The target is an ArsR family transcriptional regulator from Bacteria, and the binder is a nanobody.

Target sequence: MYTGTTSKPVNTEKMQRAIFVLETLSDANSKQVLETIKGHRSTTFFELMIYTGINSEELEVLLDKLCDTGAIIQEEVGWHSRFSVDEKRLSALAACAKALARGARF

Starting nanobody sequence, the first reference: QVQLQESGGGLVQAGGSLRLSCAASGSVRRINSAGWYRQAPGKEREFVAGIVSDGVTNYADSVKGRFTISRDNAKNTVYLQMNSLKPEDTAVYYCAVEALLEDAPTDDDDNYPQYWGQGTQVTVSS

Folding the sequences together gives this model.
């Protein structure tokens, strides 16, 4: 009933989402993977192993997390998966993360 | 279809050298990316070395400074020069490539089917 005050419910789901995005992107390997995908428009798992040097077990985890943020898209092309950046979703996720972090950089 | 023919394996004494070759034949317009993997008995297949279309290379830590990956685009062939071999390098070595096929709609098509060789045995005796 009361509006315009700090008594409004806090959207903990949006805050938890922003924290997840910040935590995922604070990892140096996750940032390297994301930047690699962005720089090549799309890449395969094979190319990412070569470009980043990240072992396959860790790379699988990183790609799953990045897909879960919505920052990257996994598509099946022929006989393998390709990864690309969702520019609109990445921009939206970055805006939400900046609002929470007040512009802090990672 | 694309077929990969690996060669150059064999028995060598520790400290010796071998050069592995992986020739792609069939309906290949070009090799876009290639790598070498190895599998010792009872172990998982592990990355050894890779090269991508822009020339960037990478190596497993255990082989850096000893192994060199290279390619000859005119022959659709990838090489692994293995120097200063150790008994722990003993494994079956597999070539893997992502190749643009002859029937790709454009030269910059991003559909790169992946192919694997049958493997070649490398045995390093002490």
């Amino acid at each position: 009933m009361y509006t315009g005050t700090t008594s409004k419910p806090v959207n903990t789901e949006k805050m938890q989402r922003a924290i997840f995005v910040l935590e995922t992107l604070s990892d140096a390997n996750s940032k390297q993977v994301l930047e690699t995908i962005k720089g090549h428009r799309s890449t395969t798992f094979f190319e990412l192993m070569i470009y980043t040097g990240i072992n396959s077990e860790e790379l699988e985890v990183l790609l799953d997390k990045l897909c879960d943020t919505g920052a990257i898209i996994q598509e099946e092309v022929g006989w393998h998966s390709r990864f690309s950046v969702d520019e609109k979703r990445l921009s939206a996720l970055a805006a939400c993360a900046k609002a929470l972090a007040r512009g802090a950089r990672f | 279809q694309v077929q990969l023919q690996e060669s150059g394996g064999g028995l060598v004494q520790a400290g010796g050298s071998l050069r592995l070759s992986c020739a792609a034949s069939g309906s290949v317009r070009r090799i876009n990316s290639a790598g070498w993997y190895r599998q010792a008995p009872g172990k998982e297949r592990e990355f050894v070395a890779g090269i991508v279309s822009d020339g960037v290379t990478n190596y497993a830590d255990s082989v850096k400074g000893r192994f060199t990956i290279s390619r000859d685009n005119a022959k659709n062939t990838v090489y692994l020069q293995m120097n200063s071999l150790k008994p722990e390098d003993t494994a079956v070595y597999y070539c893997a490539v992502e190749a643009l096929l002859e029937d790709a709609p454009t030269d910059d098509d991003d559909n790169y089917p992946q192919y694997w060789g049958q493997g070649t045995q490398v045995t390093v005796s002490s």

No laboratory measurements are used here; the structures and the effects on binding are all computational predictions.

### Variant 1: Asp54 and Glu98

This variant carries valine in place of Asp54 in CDR2 and leucine in place of Glu98 in CDR3. It comes out far behind the reference in the prediction, so both replacements are dropped. In the reference, Asp54 hydrogen-bonds to the target's Tyr51, while Glu98 hydrogen-bonds to the target's Thr44 and also rests against Thr44 and Phe46. With both changed, the model no longer places the binder with confidence. A likely reason is that neither hydrophobic side chain can replace the lost hydrogen bonds, though the pair cannot be separated.

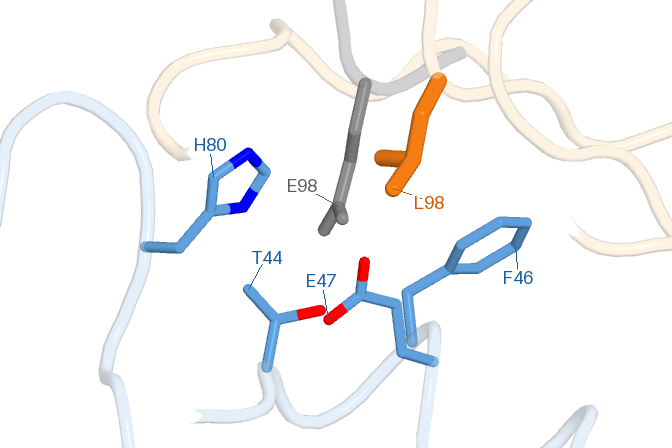
Leucine in place of Glu98, with the old side chain in gray, the new one in orange and the target's Thr44, Phe46, Glu47 and His80 in blue. Here and below, any dashes link polar atoms that lie close in one sampled model; some don't hold up in repeat predictions, and the text doesn't count them.

### Variant 2: Asp109 and Pro113

Here proline replaces Asp109 and tyrosine replaces Pro113, both in CDR3. The variant scores level with the reference, which stays as it is. Asp109 has no steady partner on the target, and Pro109 only grazes Thr44 and Arg82. At 113 the contact moves from the target's Trp79 to its neighbor His80. Elsewhere, the binder's Tyr37 gains contact with Met49 while Val52 loses Glu47. The even result probably reflects one aromatic neighbor being exchanged for another.

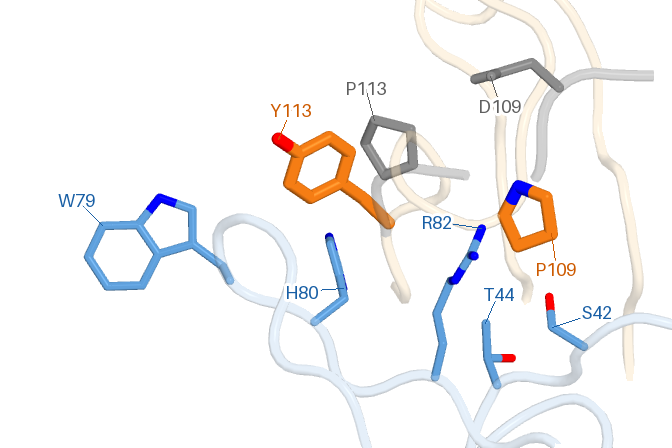
Tyrosine in place of Pro113 and proline in place of Asp109, near the target's Ser42, Thr44, Trp79, His80 and Arg82.

### Variant 3: Asn111

Aspartate in place of Asn111, in CDR3, is the only replacement. It is predicted to leave binding about the same, and the reference is kept. Both side chains lie against the target's Val77. They are nearly the same size, which may be why so little changes: the added negative charge finds no partner and no clear penalty at this spot.

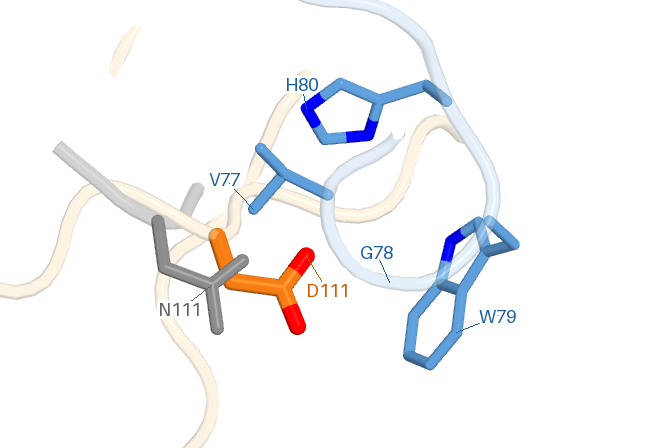
Aspartate in place of Asn111, beside the target's Val77, Gly78, Trp79 and His80.

### Variant 4: Val52

Arginine takes the place of Val52 in CDR2, with nothing else altered. The variant is a far poorer predicted binder than the reference and is not carried forward. Val52 is compact and nestles against the target's Glu47, Ile50 and Tyr51. With arginine there, no confident placement of the binder emerges. The much longer side chain is probably too large for this close contact, even with the acidic Glu47 nearby.

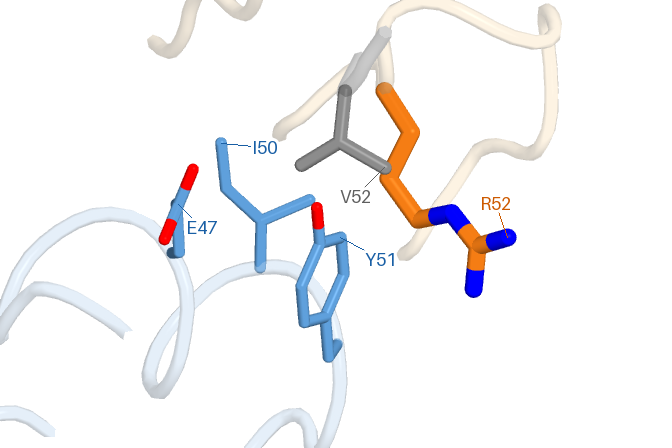
Arginine in place of Val52, facing the target's Glu47, Ile50 and Tyr51.

### Variant 5: Gly50

This variant has aspartate in place of Gly50, also in CDR2. It underperforms the reference in silico by a wide margin, and glycine stays. Gly50 has no side chain and only just touches the target's Ile50. Once aspartate is introduced, the predicted complex loses its confident arrangement. The likely problem is that a side chain, and a charged one, now has to fit where the binder runs close to a hydrophobic residue.

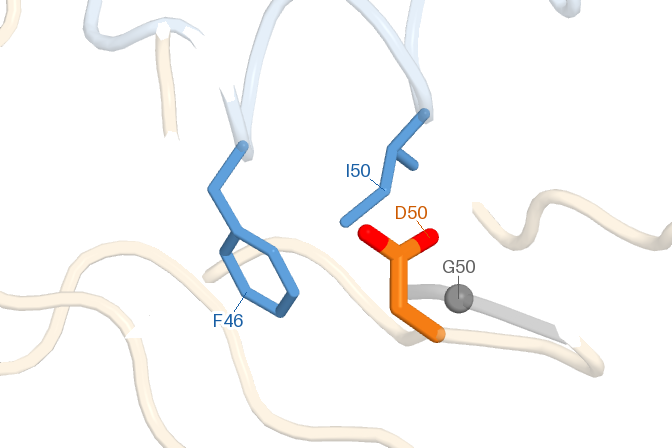
Aspartate in place of Gly50, laid onto the earlier design's pose near the target's Phe46 and Ile50.

### Variant 6: Ile51 and Glu98

Proline replaces Ile51 in CDR2, and leucine again replaces Glu98 in CDR3. Together they are predicted to diminish binding greatly, and the reference is unchanged. Ile51 touches the target's Ile50 only lightly, whereas Glu98 holds the hydrogen bond to Thr44 and the contact with Phe46. The new pair leaves no dependable pose. Loss of the polar contact at 98 may contribute, but proline can also disturb the local backbone, so the blame cannot be divided.

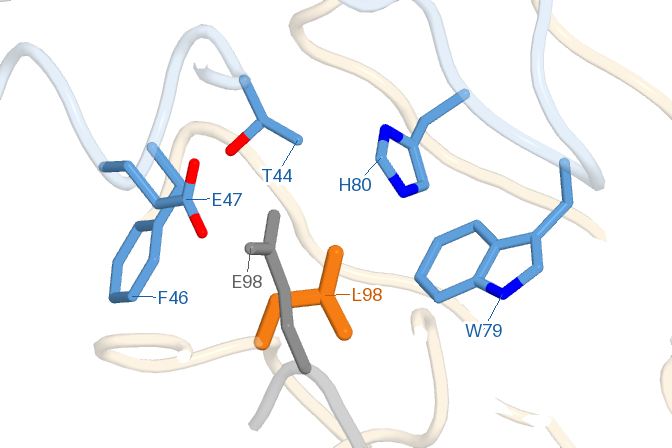
Leucine in place of Glu98, near the target's Thr44, Phe46, Glu47, Trp79 and His80.

### Variant 7: Gly50 and Ala96

Leucine in place of Gly50 is combined with glycine in place of Ala96, at the start of CDR3. This variant scores below the reference, plainly though not as drastically as some others, and neither replacement is kept. In the reference, Gly50 lightly meets the target's Ile50, and Ala96 lies against Phe46. The model gives the variant no confident pose. Added bulk at 50 and a lost methyl group at 96 are both plausible causes.

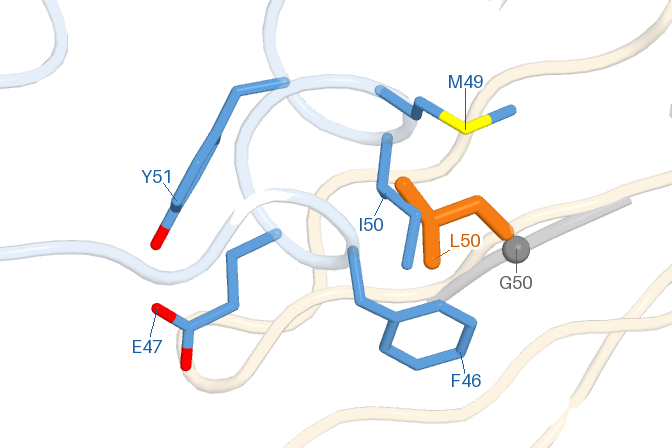
Leucine in place of Gly50, laid onto the earlier design's pose near the target's Phe46, Glu47, Met49, Ile50 and Tyr51.

### Variant 8: Ile51

Leucine stands in place of Ile51 in CDR2. The outcome is a draw with the reference in the prediction, so isoleucine remains. Both residues make the same slight contact with the target's Ile50, and the binder's Tyr37 additionally reaches Met49. The two side chains are equally hydrophobic and similar in size, which fits the lack of any real change.

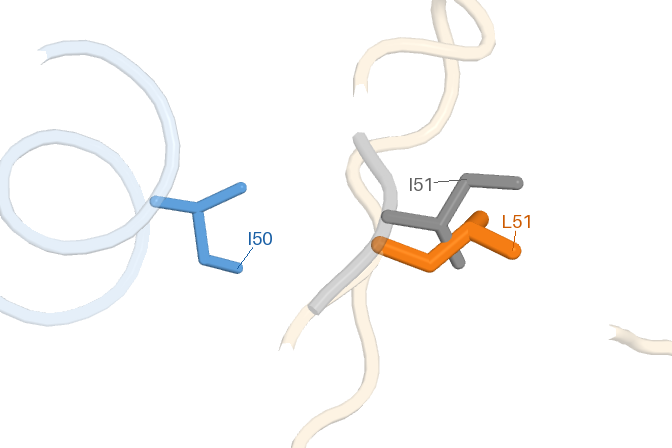
Leucine in place of Ile51, next to the target's Ile50.

### Variant 9: Val52, Glu98, Asn111 and Gln114

Four replacements come together: leucine for Val52, leucine for Glu98, aspartate for Asn111 and phenylalanine for Gln114. The variant comes out far behind in the prediction, and all four are discarded. They affect the Val52 contacts with the target's Glu47, Ile50 and Tyr51, the Glu98 hydrogen bond to Thr44, the Asn111 contact with Val77 and the faint touch of Gln114 on Phe46. No confident pose remains to show which matters most. Aspartate at 111 is neutral on its own, so it is the least likely culprit.

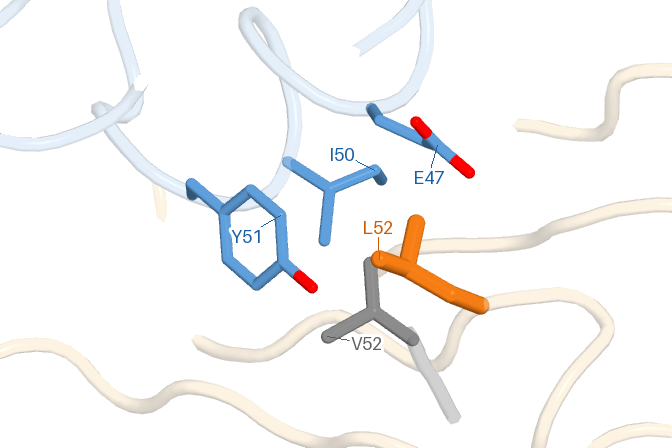
Leucine in place of Val52, facing the target's Glu47, Ile50 and Tyr51.

### Variant 10: Asp109 and Gln114

Glutamate replaces Asp109, and tryptophan replaces Gln114 near the end of CDR3. The variant outperforms the reference in silico and becomes the new reference, carrying both replacements. Residue 109 has no steady target contact before or after. Gln114 merely brushes Phe46, whereas Trp114 lies against the target's Phe45, Phe46 and Met49. The binder's Tyr37 and Trp116 also reach Met49, and its Ala104 reaches Trp79. A large aromatic surface meeting hydrophobic residues is the likely benefit, although the two replacements are not tested apart.

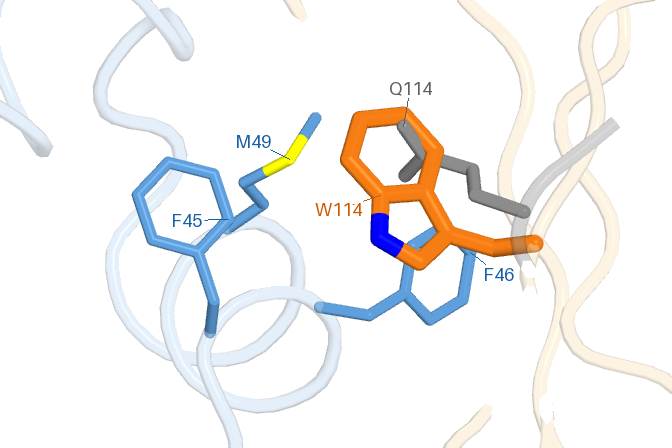
Tryptophan in place of Gln114, with the old binder laid onto the new pose, near the target's Phe45, Phe46 and Met49.

### Variant 11: Asp54, Asn58, Leu101 and Asp110

This variant has glutamate in place of Asp54, aspartate in place of Asn58, phenylalanine in place of Leu101 and serine in place of Asp110. It is a far poorer predicted binder, and the reference stands. There, Asp54 hydrogen-bonds to the target's Tyr51, the Asn58 side chain to the backbone of Ile50 and Tyr51, Leu101 lies against Trp79, and Asp110 forms a salt bridge with Arg82. The variant has no confident pose. Serine cannot keep that salt bridge, but the other three changes could matter as much.

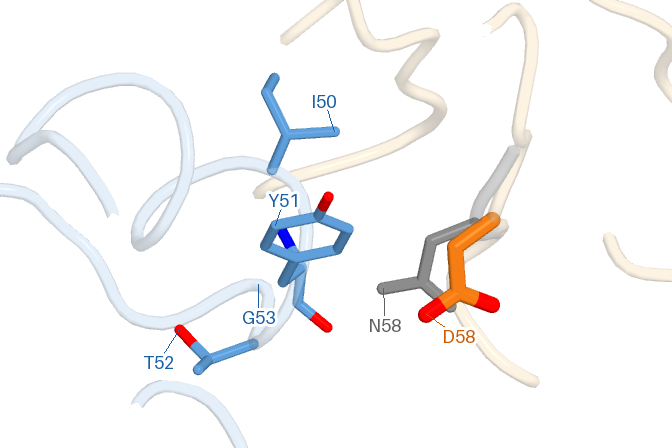
Aspartate in place of Asn58, laid onto the earlier design's pose near the target's Ile50, Tyr51, Thr52 and Gly53.

### Variant 12: Ser33 and Gly50

Isoleucine replaces Ser33 in CDR1, and tryptophan replaces Gly50. Binding is predicted to fall sharply, so neither is retained. Ser33 is a small residue against the target's Phe46, and Gly50 passes close to Ile50. With both enlarged, the binder loses its confident placement. Crowding is the natural inference, most of all from tryptophan where there was no side chain.

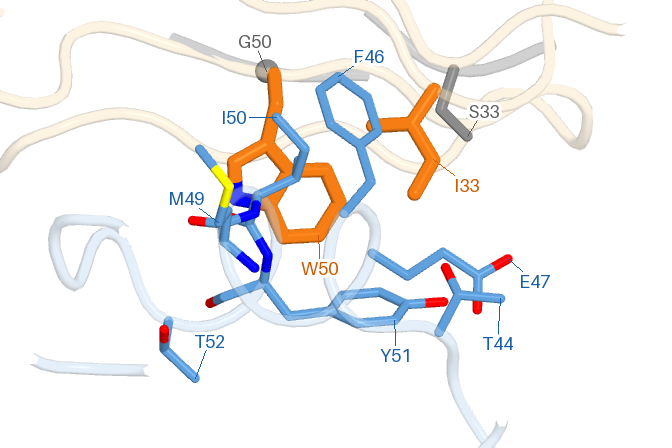
Tryptophan in place of Gly50 and isoleucine in place of Ser33, laid onto the earlier design's pose near the target's Thr44, Phe46, Glu47, Met49, Ile50, Tyr51 and Thr52.

### Variant 13: Val52, Asp54, Asp108 and Trp114

Aspartate replaces Val52, threonine replaces Asp54, glutamate replaces Asp108, and proline replaces the recently introduced Trp114. The variant scores above the reference, and all four replacements are carried forward. Asp52 now hydrogen-bonds to the target's Tyr51, a role previously held by Asp54, while Thr54 has no steady contact. Pro114 keeps only Phe46 of tryptophan's three neighbors, and Glu108 touches nothing steadily. Asn32 gains a hydrogen bond to Glu47, but the salt bridge from Asp110 to Arg82 disappears. A short acidic side chain suits Tyr51's hydroxyl, a plausible part of the gain, which cannot be assigned to one replacement.

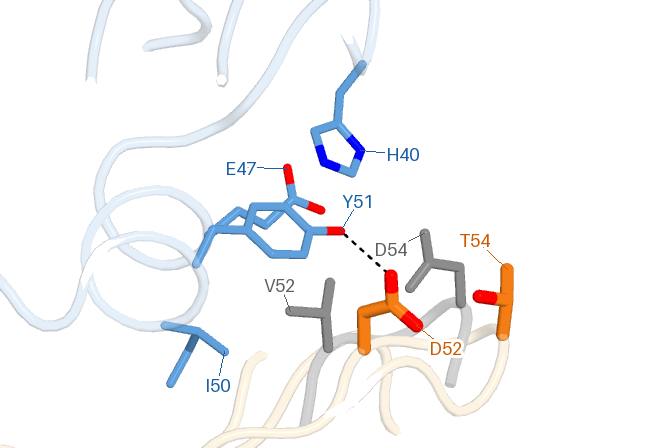
Aspartate in place of Val52 and threonine in place of Asp54, near the target's His40, Glu47, Ile50 and Tyr51.

### Variant 14: Ala99

Proline in place of Ala99, in CDR3, is the sole replacement. It is predicted to boost binding, and the variant becomes the reference. Residue 99 has no steady target contact in either form, yet the pose shifts: Glu98 now also rests against the target's Thr44, and Leu101 meets Thr44 and His80. Tyr37 and Trp116 each lose a contact. Proline's stiffness may favor a helpful loop shape, but the contacts alone do not prove it.

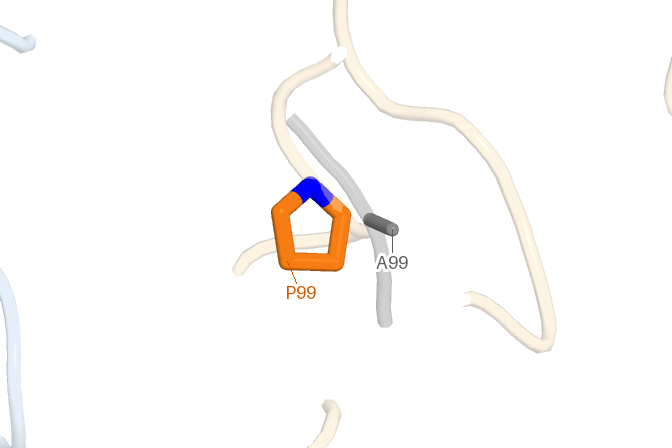
Proline in place of Ala99, with no target residue close enough to be drawn.

### Variant 15: Val28, Glu98, Ala104 and Pro113

Isoleucine replaces Val28, leucine replaces Glu98, aspartate replaces Ala104, and tyrosine replaces Pro113. The variant falls far below the reference in the prediction, and nothing is kept. Val28 has no steady target contact, Ala104 grazes Trp79 and Pro113 lies against His80, while Glu98 bonds to Thr44. The pose is no longer confident. Losing the polar group at 98 again fits the result, without being isolated as its cause.

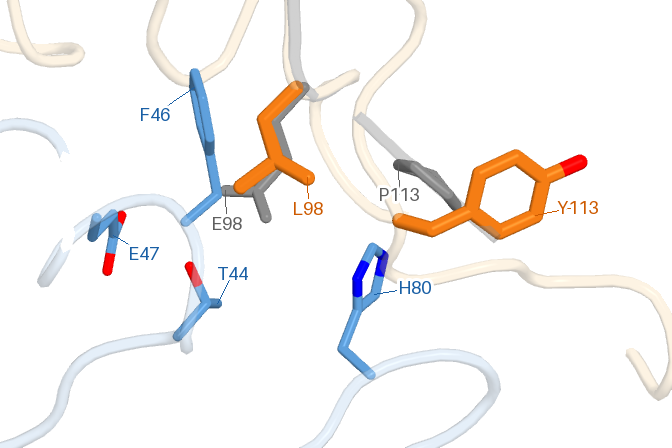
Leucine in place of Glu98 and tyrosine in place of Pro113, laid onto the earlier design's pose near the target's Thr44, Phe46, Glu47 and His80.

### Variant 16: Ala34, Ile51, Asp52 and Pro114

Glycine replaces Ala34, methionine replaces Ile51, alanine replaces Asp52, and leucine replaces Pro114. This variant underperforms badly in silico, and the reference is retained. Most contacts survive: Leu114 still meets the target's Phe46, and positions 34 and 51 keep their light touches. Ala52 lies against Glu47 and Tyr51 but cannot make the hydrogen bond to Tyr51, while Ser53 gains hydrogen bonds to Glu47. That one loss may matter, yet the contacts do not account for so large a drop.

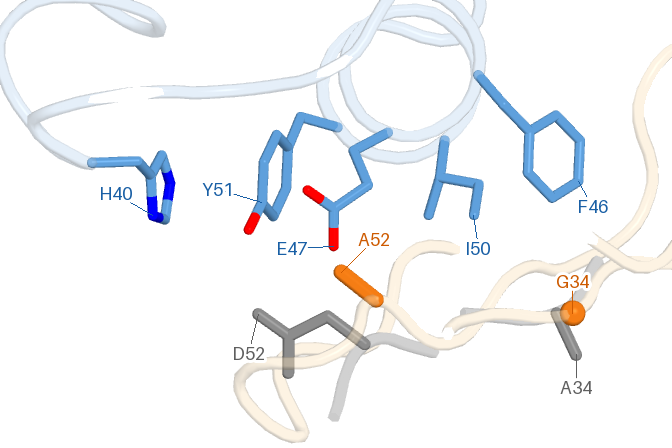
Alanine in place of Asp52 and glycine in place of Ala34, near the target's His40, Phe46, Glu47, Ile50 and Tyr51.

### Variant 17: Gly50 and Tyr112

Arginine replaces Gly50, and asparagine replaces Tyr112 in CDR3. The variant comes out well behind in the prediction, so both original residues stay. Tyr112 lies against the target's Trp79, and Gly50 runs close to Ile50. No reliable pose survives the pair. Asparagine lacks the aromatic ring that faces Trp79, and arginine brings bulk to 50; either could be responsible.

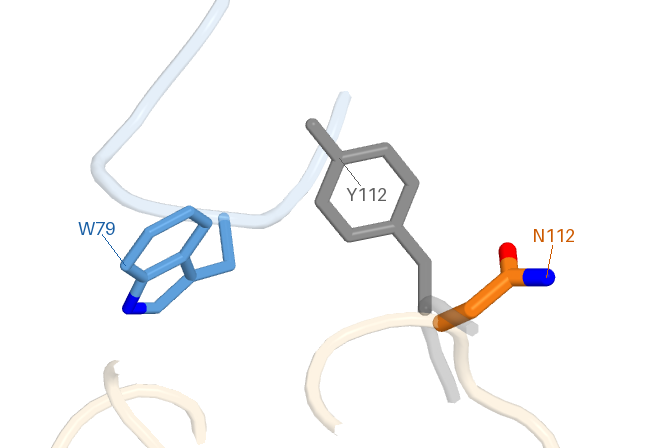
Asparagine in place of Tyr112, laid onto the earlier design's pose near the target's Trp79.

### Variant 18: Ser33, Glu98, Pro105 and Pro113

Arginine replaces Ser33, glycine replaces Glu98, threonine replaces Pro105, and glycine replaces Pro113. Predicted binding drops far below the reference, which is unchanged. Arg33 gains a salt bridge with the target's Glu47 and touches Phe46 and Ile50. Against that, Gly98 loses the hydrogen bond to Thr44, Thr105 loses Trp79, and Gly113 barely meets His80. The pose shifts, and Leu101 loses both its contacts. One new charge pair seemingly does not repay these combined losses in CDR3.

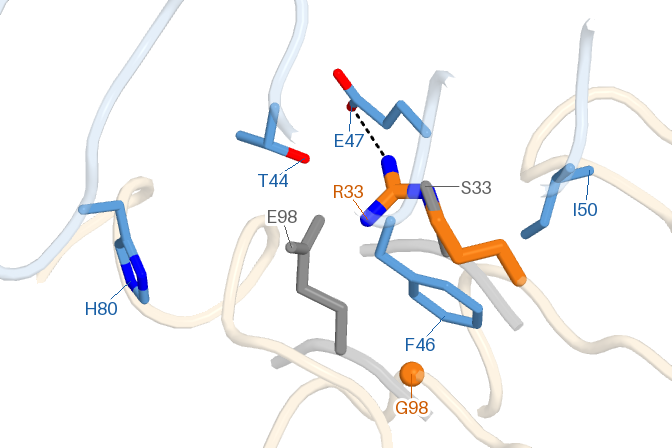
Arginine in place of Ser33 and glycine in place of Glu98, near the target's Thr44, Phe46, Glu47, Ile50 and His80.

### Variant 19: Gly50

Alanine in place of Gly50 is the only replacement. The variant is a far poorer predicted binder, and glycine stays. This is the smallest side chain that could be added, yet the confident pose beside the target's Ile50 is lost. Space here is probably so tight that even a methyl group is too much.

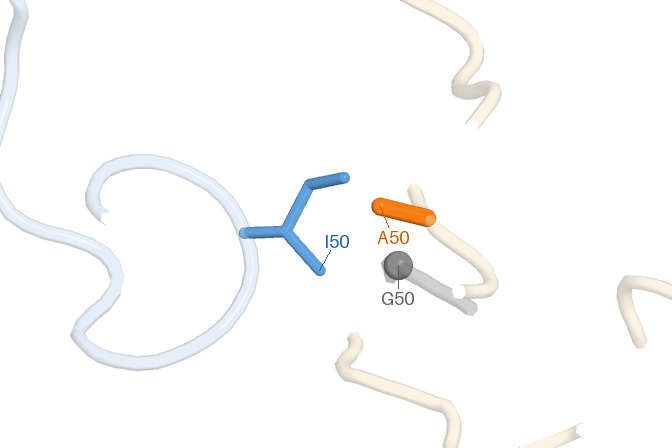
Alanine in place of Gly50, beside the target's Ile50.

### The best design and what this target wants

The best design overall is the variant with proline at 99, which also carries Asp52, Thr54, Glu108, Glu109 and Pro114. It comes out far ahead of the starting design in the prediction, with a confident modelled interface.

Best design sequence: QVQLQESGGGLVQAGGSLRLSCAASGSVRRINSAGWYRQAPGKEREFVAGIDSTGVTNYADSVKGRFTISRDNAKNTVYLQMNSLKPEDTAVYYCAVEPLLEDAPTDEEDNYPPYWGQGTQVTVSS

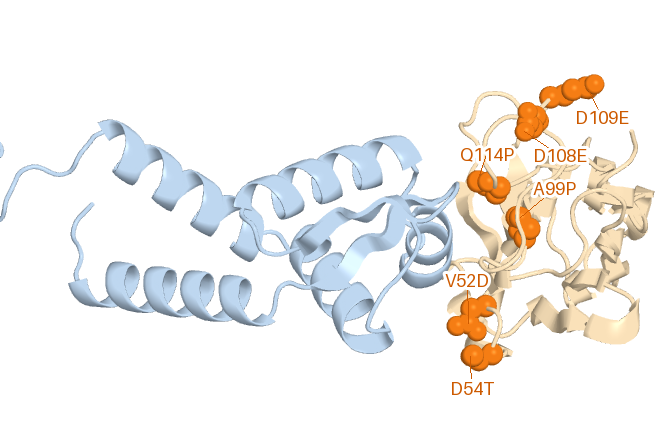
The whole final complex, with the target in pale blue, the binder in pale orange and the side chains that differ from the start as orange spheres.

The predictions favor a binder that meets the target's Phe46, Ile50 and Tyr51 closely and reaches across to Thr44, Trp79 and His80. The firmest lesson is to keep glycine at 50: aspartate and alanine each fail alone, and every larger residue tried there sits in a losing variant.

At 52, a short side chain is favored. Aspartate, which can hydrogen-bond to Tyr51, belongs to a winning combination, while arginine fails alone. With Asp52 present, position 54 no longer needs to hold Tyr51 itself.

At 98, glutamate is the safer choice. It bonds to Thr44 despite lying near the target's acidic Glu47, and every variant that replaces it does far worse, though always alongside other changes. Small residues at 33 and 96, asparagine at 58 and tyrosine at 112 also look worth keeping, on similarly shared evidence.

Position 114 accepts tryptophan or proline against Phe46 in winning combinations, but phenylalanine and leucine appear in losing ones, so hydrophobicity alone is no guarantee. Proline at 99 helps without touching the target, a reminder that loop shape may count as well as contact. Leucine at 51 and aspartate at 111 change little. What to avoid is bulk beside Ile50, and trading away the polar contact with Thr44 for a greasy side chain.